Self-Study Questions on a Minibinder for an EthD Domain-Containing Protein

The surface covered by this binder is mixed in character. Target helices supply a greasy patch bordered by small polar residues and lysines, a loop adds two acidic residues, and a neighbouring strand offers exposed backbone. The target is an EthD domain-containing protein from Mycosphaerellaceae, and the sequence shown may be only one domain of it. The binder is a minibinder of 91 residues.

Every structure and every verdict on binding below is computed, not measured, and whether any of these designs really binds is unknown.

Target sequence: MSAATVTVVYPQGAKFDMEYYKAKHMPLVQEKWGPFGLTSWKVMSFPSDAAYCVQATLEWKDLKSFQTAASSPAAKEVLGDVSNFSDKDPVILAGEIQFSSS
Starting binder sequence: SKSSKRRKIIRLIFIIIRILRRFIGKNKFRQFIISFQILFQILQNSDGSGNPELLKAGLRLFLEMIRDVPDKKFRREAERLFREALRIIDQ

Co-folded model of the target and the binder:
């Protein structure tokens, strides 16, 4: 089973509350989805001329683990929380890692 | 055919989403759209045989989300369409 990366990007121009994201949302994601196989995550911001303003990169045990987490009752809380920090919806891209340097 | 099954399920979900915006607040509609992105990826990449339970779980999550919609006629219509989609998965 290959590891997976889930890329979550928020469109540039979103009214994005980074303090809430750091203090509330990402701890919620870790709490609810950590048991399903979320292994690590990082969050970055982009310059104002980029197409997106914020990205979360989520590393998962495998793609099936992410799909299971996202289809579970726990997903209701995680996905429902987005309106508390962003007025625009994220784009979510889940991919199976095919190869890597390490 | 699995491709025909997948297309029918996607079409049913799109019908529900198009109608749903009229009956719920913007924030709850956004929650459905985010959930749909994930379900769509499962539908696009699944061969169907290995993931029927994941597809059913995703559709049941949608059913949970529509229980909060106040419009009774919409709830009944949406539940019928989701149950039809669940039946198609089991075929």
């Amino acid at each position: 089973m290959s590891a997976a990366t889930v890329t979550v990007v928020y469109p540039q121009g979103a009214k994005f509350d980074m303090e809430y994201y750091k203090a509330k949302h990402m701890p919620l994601v870790q709490e609810k989805w950590g048991p399903f196989g979320l292994t690590s995550w990082k969050v970055m911001s982009f310059p104002s001329d980029a197409a997106y303003c914020v990205q979360a990169t989520l590393e998962w045990k495998d793609l099936k683990s992410f799909q299971t987490a996202a289809s579970s009752p726990a997903a209701k809380e995680v996905l429902g929380d987005v309106s508390n920090f962003s007025d625009k919806d994220p784009v979510i891209l889940a991919g199976e890692i095919q190869f890597s340097s390490s | 055919s699995k491709s025909s099954k997948r297309r029918k399920i996607i079409r049913l979900i799109f019908i529900i989403i198009r109608i749903l915006r009229r009956f719920i607040g913007k924030n709850k509609f956004r929650q459905f759209i985010i959930s749909f992105q994930i379900l769509f990826q499962i539908l696009q990449n699944s061969d169907g045989s290995g993931n029927p339970e994941l597809l059913k779980a995703g559709l049941r999550l949608f059913l949970e989300m529509i229980r909060d919609v106040p419009d009774k006629k919409f709830r009944r219509e949406a539940e019928r369409l989701f149950r039809e989609a669940l039946r198609i998965i089991d075929q």

On the target, the greasy patch includes Phe66, Ala70, Leu79, Val82 and Ile92. Ser71 and Lys76 lie on its helical side, and Asp87 and Asp89 belong to the loop. The binder meets this surface with its helix 2 and helix 3. In helix 2, Arg30 forms a salt bridge with target Asp89, Ile38 sits on the greasy patch, and Gln37 hydrogen-bonds to the target backbone at Pro90 and Ile92. In helix 3, Leu54 lies against target Gln67 and Thr68.

Each design is compared with the parent sequence, meaning the preferred sequence so far. Substitutions are carried forward only when binding is predicted to improve; otherwise the parent sequence stays as it is.

Problem: Binder Pro52, in helix 3, has no steady contact with the target. The substitution is P52R, which brings in a long, positively charged side chain. Tell me whether P52R is predicted to leave the binder binding the target better or worse than the parent sequence.

Solution: Worse, by prediction. Arg52 is not placed with any confidence in the model, and no target contact can be credited to it. The contacts do not explain the drop.

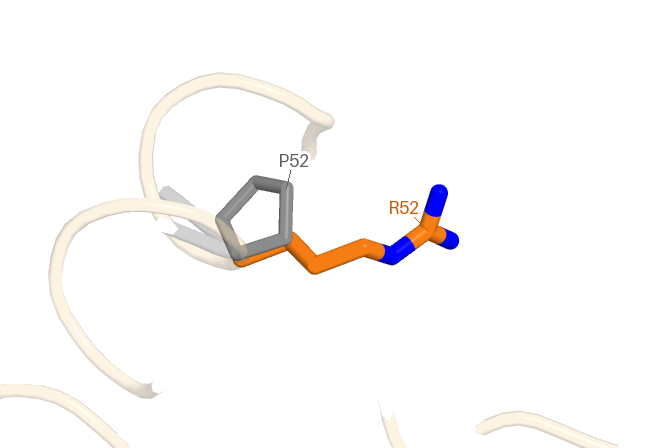
Close-up of P52R, with the old side chain in gray and the new one in orange; no target residue is close enough to be drawn. Throughout, dashed lines are the polar contacts of just the one model drawn; a bond that most other predictions lack is treated as absent in the text.

Problem: Two substitutions in helix 3 come together, A57S/E64D. Ala57 only grazes target Ser71, and Glu64 only grazes target Lys76. Does A57S/E64D weaken predicted binding?

Solution: No, it is predicted to strengthen it, and both substitutions join the parent sequence. Ser57 now rests against Ser71. Asp64 packs against Lys76 and forms a salt bridge with it, while the backbone of Asp64 hydrogen-bonds to the same lysine. The opposite charges of Asp64 and Lys76 probably help, but the pair was tested together, so neither substitution can claim the gain.

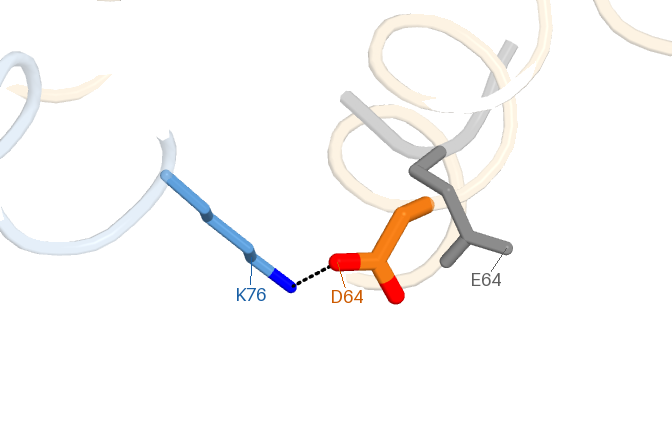
Close-up of E64D, with target Lys76 drawn.

Problem: The next design is I38M/L61E. Ile38, in helix 2, packs against target Phe66, Ala70, Leu79 and Ile92. Leu61, in helix 3, packs against target Ser71 and Lys76. Say whether I38M/L61E raises predicted binding.

Solution: It doesn't; the prediction is a large loss. Neither Met38 nor Glu61 settles into a reliable position in the model. Two greasy anchors are disturbed at once, which may be the cause, though the design cannot show which change costs more.

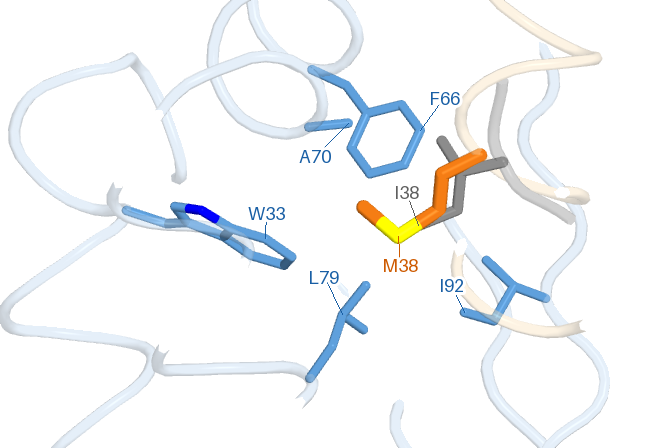
Close-up of I38M, with target Trp33, Phe66, Ala70, Leu79 and Ile92 drawn.

Problem: Asp64 of the parent sequence packs against target Lys76, forms a salt bridge with it, and hydrogen-bonds to it through its own backbone. The substitution is D64S. I hope you don't mind my asking, but is D64S predicted to reduce how well the binder holds onto the target?

Solution: Yes, the predicted hold is greatly reduced. Ser64 keeps the backbone hydrogen bond to Lys76 but loses the packing and the salt bridge. Elsewhere, Arg30 loses its hydrogen bond to target Ser83. Serine is small and uncharged, so it probably leaves Lys76 without a side-chain partner.

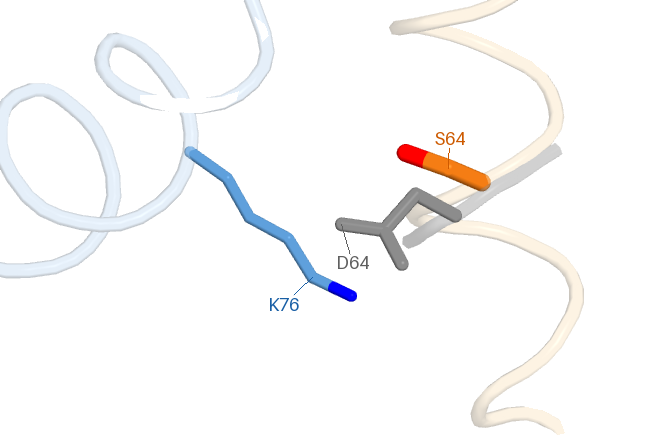
Close-up of D64S, with target Lys76 drawn.

Problem: Ile38 is changed alone this time, by I38V. In the parent sequence it packs against target Phe66, Ala70, Leu79 and Ile92. Is the I38V variant predicted to bind the target more strongly?

Solution: No, it is predicted to bind far more weakly. Val38 has no dependable placement in the model. Valine is as greasy as isoleucine but smaller, so it may fill this part of the patch less well.

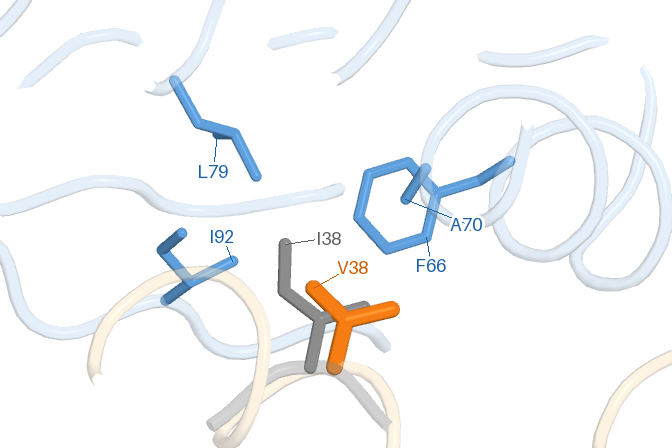
Close-up of I38V, with target Phe66, Ala70, Leu79 and Ile92 drawn.

Problem: The design is I33W/L61V. Ile33, in helix 2, just touches target Asp89, while Leu61 packs against target Ser71 and Lys76. Answer with up, down or flat: how is the I33W/L61V variant predicted to affect binding?

Solution: Down, and by a wide margin in the prediction. Neither Trp33 nor Val61 is confidently positioned. One side chain grows and the other shrinks, so a poorer fit at either place could be responsible, and the design cannot separate them.

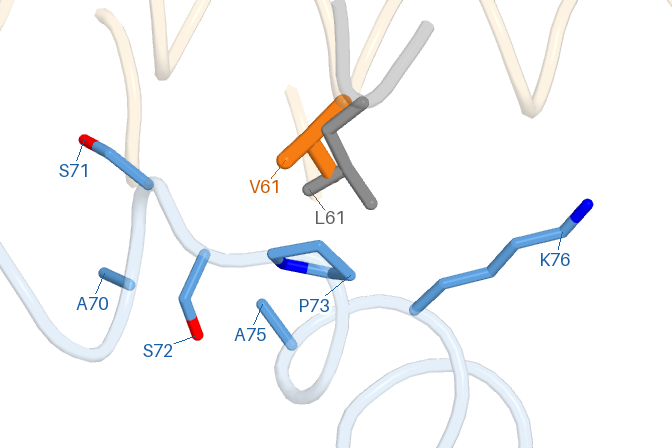
Close-up of L61V, with target Ala70, Ser71, Ser72, Pro73, Ala75 and Lys76 drawn.

Problem: Ser35, in helix 2, makes only slight contact with target Leu79. The substitution is S35L. Tell me whether S35L is predicted to leave the binder binding the target better or worse than the parent sequence.

Solution: Better, by prediction, and S35L joins A57S/E64D in the parent sequence. Leu35 itself still touches the target only lightly, at Ala70 and Leu79. Arg30 gains hydrogen bonds to the target backbone at Ser86 and Lys88, but Ile38 gives up its packing on Leu79 and Ile92. A greasy side chain plausibly suits the greasy neighbours of position 35 better than serine does.

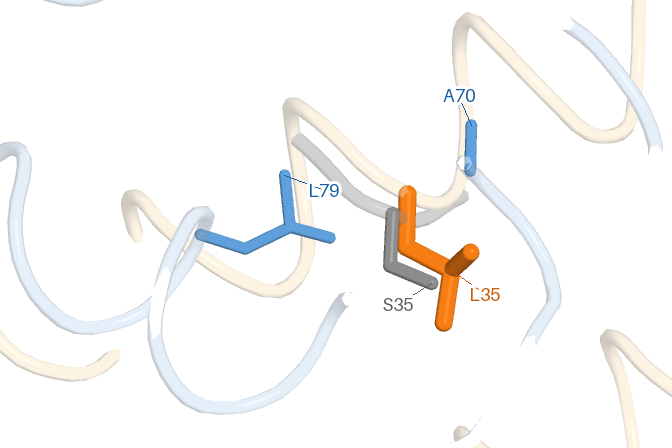
Close-up of S35L, with target Ala70 and Leu79 drawn.

Problem: In the new parent sequence, Ile38 packs only against target Ala70. The substitution is I38L, which keeps the size and greasiness but changes the branching. Does I38L weaken predicted binding?

Solution: Yes, it does, and the predicted loss is large. Leu38 actually touches more of the target, packing against Phe66, Ala70 and Ile92. Meanwhile, the hydrogen bonds to target Ser83 from the backbone of Asn27 and from the side chain of Arg30 both disappear. Those losses may contribute, but the contacts do not fully explain so large a drop.

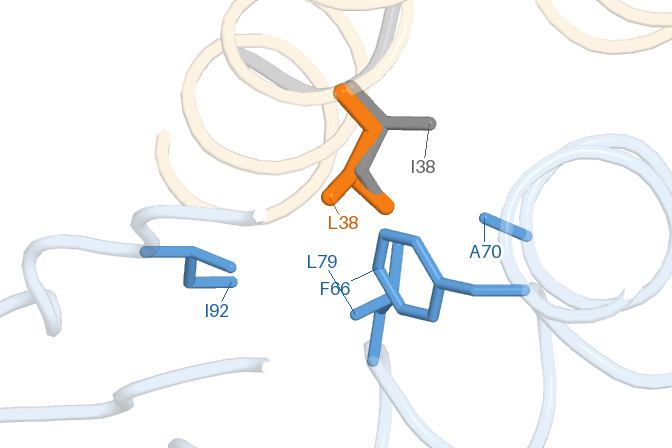
Close-up of I38L, with target Phe66, Ala70, Leu79 and Ile92 drawn.

Problem: The design is L54T/D64Q, both in helix 3. Leu54 packs against target Gln67 and Thr68. Asp64 packs against target Lys76 and forms a salt bridge with it, and its backbone hydrogen-bonds there too. Say whether L54T/D64Q raises predicted binding.

Solution: It doesn't; it is predicted to lower it greatly. Neither Thr54 nor Gln64 is modelled in a trustworthy position. The design trades away a greasy contact and a negative charge facing a lysine, and either loss could matter. Their shares remain unknown.

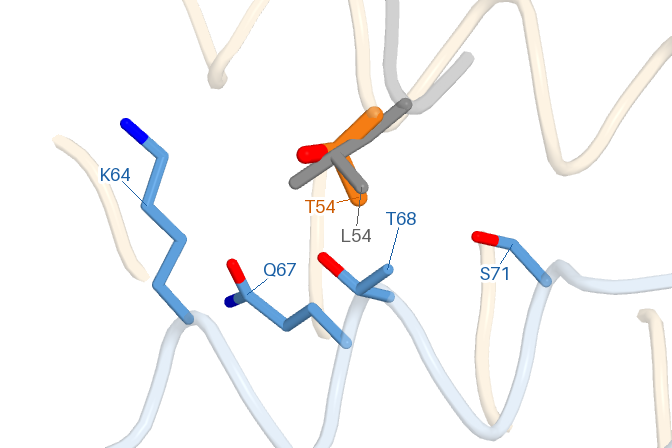
Close-up of L54T, with target Lys64, Gln67, Thr68 and Ser71 drawn.

Problem: The design is L54E/G58Q. Leu54 packs against target Gln67 and Thr68, and Gly58, also in helix 3, skims target Ser71. I hope you don't mind my asking, but is L54E/G58Q predicted to reduce how well the binder holds onto the target?

Solution: Yes, the predicted hold is much reduced, even though new contacts appear. Glu54 forms a salt bridge with target Lys64 and packs against Gln67, and its backbone hydrogen-bonds to Ser71. Gln58 hydrogen-bonds to Ser71 as well. The hydrogen bonds from Asn27 and Arg30 to target Ser83 are lost. The added polar contacts evidently do not make up for what the pair costs in the prediction, and this design does not say which substitution costs more.

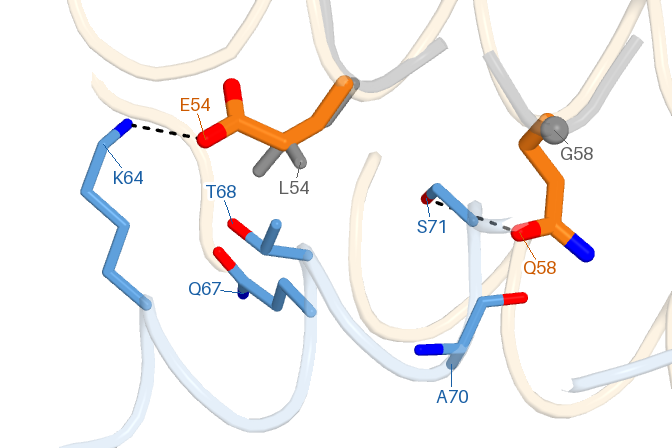
Close-up of L54E/G58Q, with target Lys64, Gln67, Thr68, Ala70 and Ser71 drawn.

Problem: Asp64 is again the position in question, with its packing, salt bridge and backbone hydrogen bond all directed at target Lys76. The substitution is D64Y. Is the D64Y variant predicted to bind the target more strongly?

Solution: No, it is predicted to be comparable, so the parent sequence keeps Asp64. Tyr64 loses the salt bridge and the backbone hydrogen bond but still packs against Lys76. A large aromatic side chain can cover a lysine's long chain, which may compensate for the missing charge.

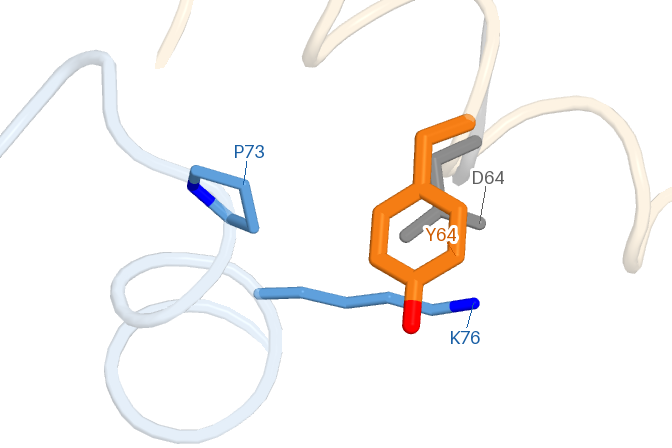
Close-up of D64Y, with target Pro73 and Lys76 drawn.

Problem: Lys26, in helix 2, has no steady contact with the target. The substitution is K26Y. Answer with up, down or flat: how is the K26Y variant predicted to affect binding?

Solution: Down, by prediction. Tyr26 makes no steady contact either, but nearby hydrogen bonds vanish: those from Asn27 and Arg30 to target Ser83, and one from Arg30 to the backbone of Lys88. Losing a positive charge in the neighbourhood of target Asp87 and Asp89 may be part of the reason.

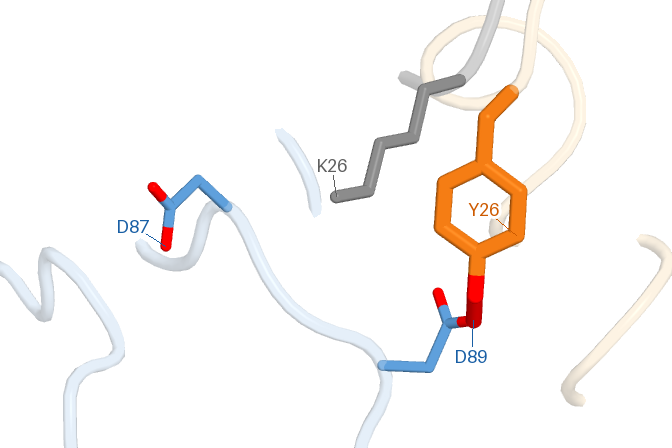
Close-up of K26Y, with target Asp87 and Asp89 drawn.

Problem: Ile33 in the parent sequence now packs against target Asp89. The substitution is I33L. Tell me whether I33L is predicted to leave the binder binding the target better or worse than the parent sequence.

Solution: Worse, by prediction. Leu33 merely brushes Asp89. Ile34 picks up packing on that residue, but the hydrogen bonds from Asn27 and Arg30 to target Ser83 are lost. Leucine matches isoleucine in size and greasiness, so the difference in shape is the likelier cause.

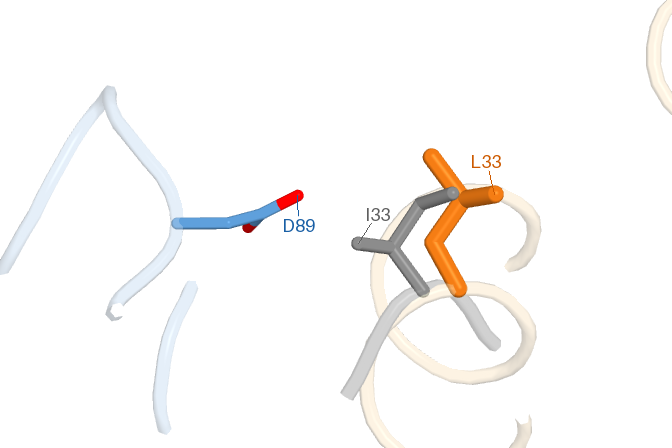
Close-up of I33L, with target Asp89 drawn.

Problem: Leu61 packs against target Ser71 and Lys76. The substitution, made alone, is L61M. Does L61M weaken predicted binding?

Solution: Yes, it does, and severely in the prediction. Met61 has no settled position in the model. Methionine is also greasy and of similar bulk, so the fit of leucine's particular shape may be what is lost.

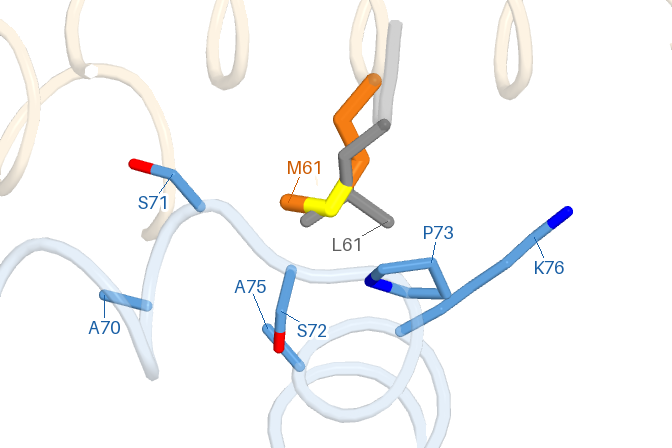
Close-up of L61M, with target Ala70, Ser71, Ser72, Pro73, Ala75 and Lys76 drawn.

Problem: Gly58, which only skims target Ser71, is changed by itself through G58Q. Say whether G58Q raises predicted binding.

Solution: It doesn't; it is predicted to lower it by a large amount. Gln58 packs against Ser71 and hydrogen-bonds to it, yet Asp64 loses its packing on target Lys76 and Arg30 loses its hydrogen bond to Ser83. A bulky side chain where glycine had none may crowd the contact. G58Q is therefore costly without any change at Leu54.

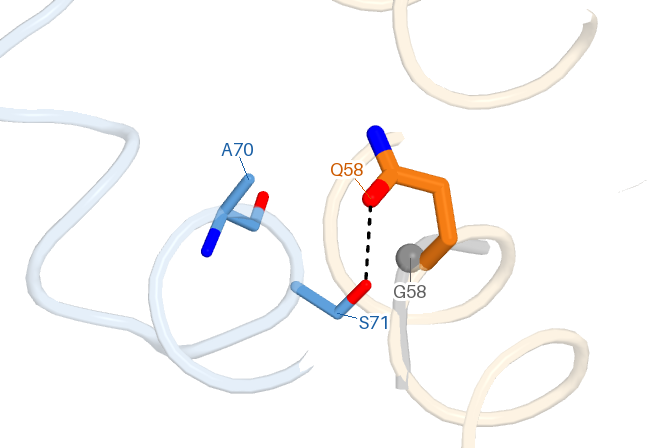
Close-up of G58Q, with target Ala70 and Ser71 drawn.

Problem: Leu61, against target Ser71 and Lys76, is now replaced by an aromatic residue through L61F. I hope you don't mind my asking, but is L61F predicted to reduce how well the binder holds onto the target?

Solution: Yes, the predicted hold is reduced sharply. Phe61 is not placed with confidence. Its ring is larger than leucine's side chain and may not fit the same space, even though it is just as greasy.

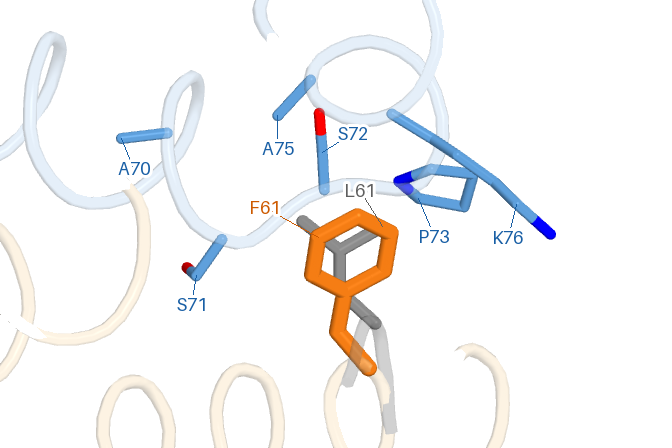
Close-up of L61F, with target Ala70, Ser71, Ser72, Pro73, Ala75 and Lys76 drawn.

Problem: Asn45 lies in the loop after helix 2 and touches target Leu63 only faintly. The substitution is N45D, which adds a negative charge with little change in size. Is the N45D variant predicted to bind the target more strongly?

Solution: Yes, it is predicted to bind more strongly, and N45D joins the parent sequence. Asp45 has only a faint contact of its own, now with target Gln67, and Ile34 loses its packing on Ile92. The contacts do not account for the gain.

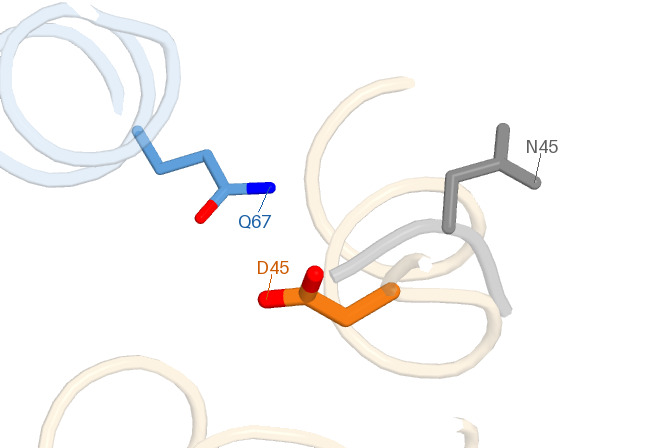
Close-up of N45D, with target Gln67 drawn.

Problem: Leu61 still packs against target Ser71 and Lys76. The substitution is L61R. Answer with up, down or flat: how is the L61R variant predicted to affect binding?

Solution: Down, and steeply, by prediction. Arg61 finds no reliable position. It replaces a greasy side chain with a positive charge near Lys76, which is also positive, and that is a likely handicap.

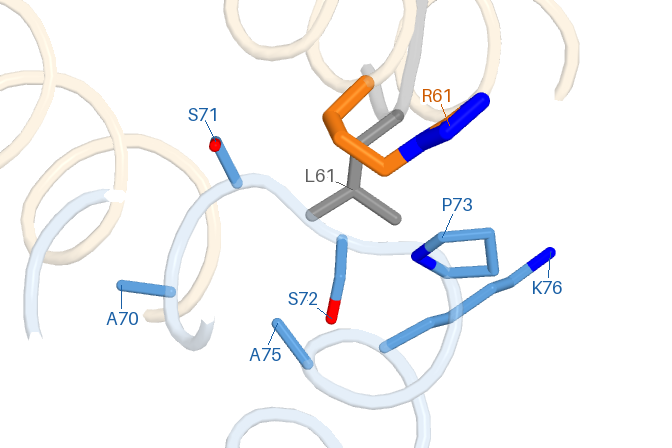
Close-up of L61R, with target Ala70, Ser71, Ser72, Pro73, Ala75 and Lys76 drawn.

The best design overall is the parent sequence as it now stands, carrying S35L/N45D/A57S/E64D. It is predicted to bind far better than the starting design, and its interface is modelled with confidence.

Final binder sequence: SKSSKRRKIIRLIFIIIRILRRFIGKNKFRQFIILFQILFQILQDSDGSGNPELLKSGLRLFLDMIRDVPDKKFRREAERLFREALRIIDQ

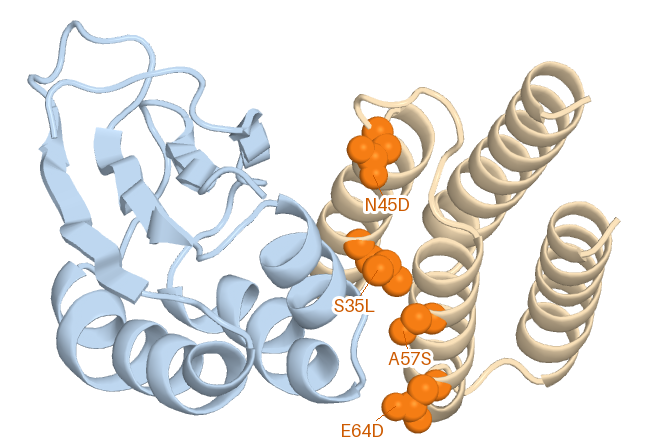
The whole final complex, with the target in pale blue, the binder in pale orange, and the side chains that differ from the start as orange spheres.

What does this target want from a binder? The predictions favor greasy side chains of exact shape at the centre. Leu61 is the clearest case: Met, Phe and Arg each bring a large predicted loss alone, and Glu and Val fail in pairs. Ile38 is similar, since neither Val nor Leu replaces it, and Met fails in a pair. Ile33 is preferred to Leu, while Trp there was tried only in a pair. Leu54 looks worth keeping, but Thr and Glu were tested only alongside other substitutions.

Target Lys76 wants a side chain that covers it. Asp64 does so with charge and Tyr64 with bulk, at about equal predicted strength, whereas Ser64 falls far short. Gln64 is unresolved, because it came with L54T. Position 58 should stay glycine, for Gln costs much even while gaining contacts with Ser71.

At the edges, the predictions favor Leu35 and Asp45, though Asp45 lacks an explanation in the contacts, and they favor keeping Lys26 and Pro52. Ser57 is carried in the final design, but its own share is unproven. Arg30, which engages Ser83 and the acidic loop, and Gln37, which engages the strand backbone, were never changed; their contacts alone suggest keeping them. Above all, avoid judging a substitution by the contacts it adds: I38L, L54E/G58Q and G58Q all gain some and are still predicted to bind far worse.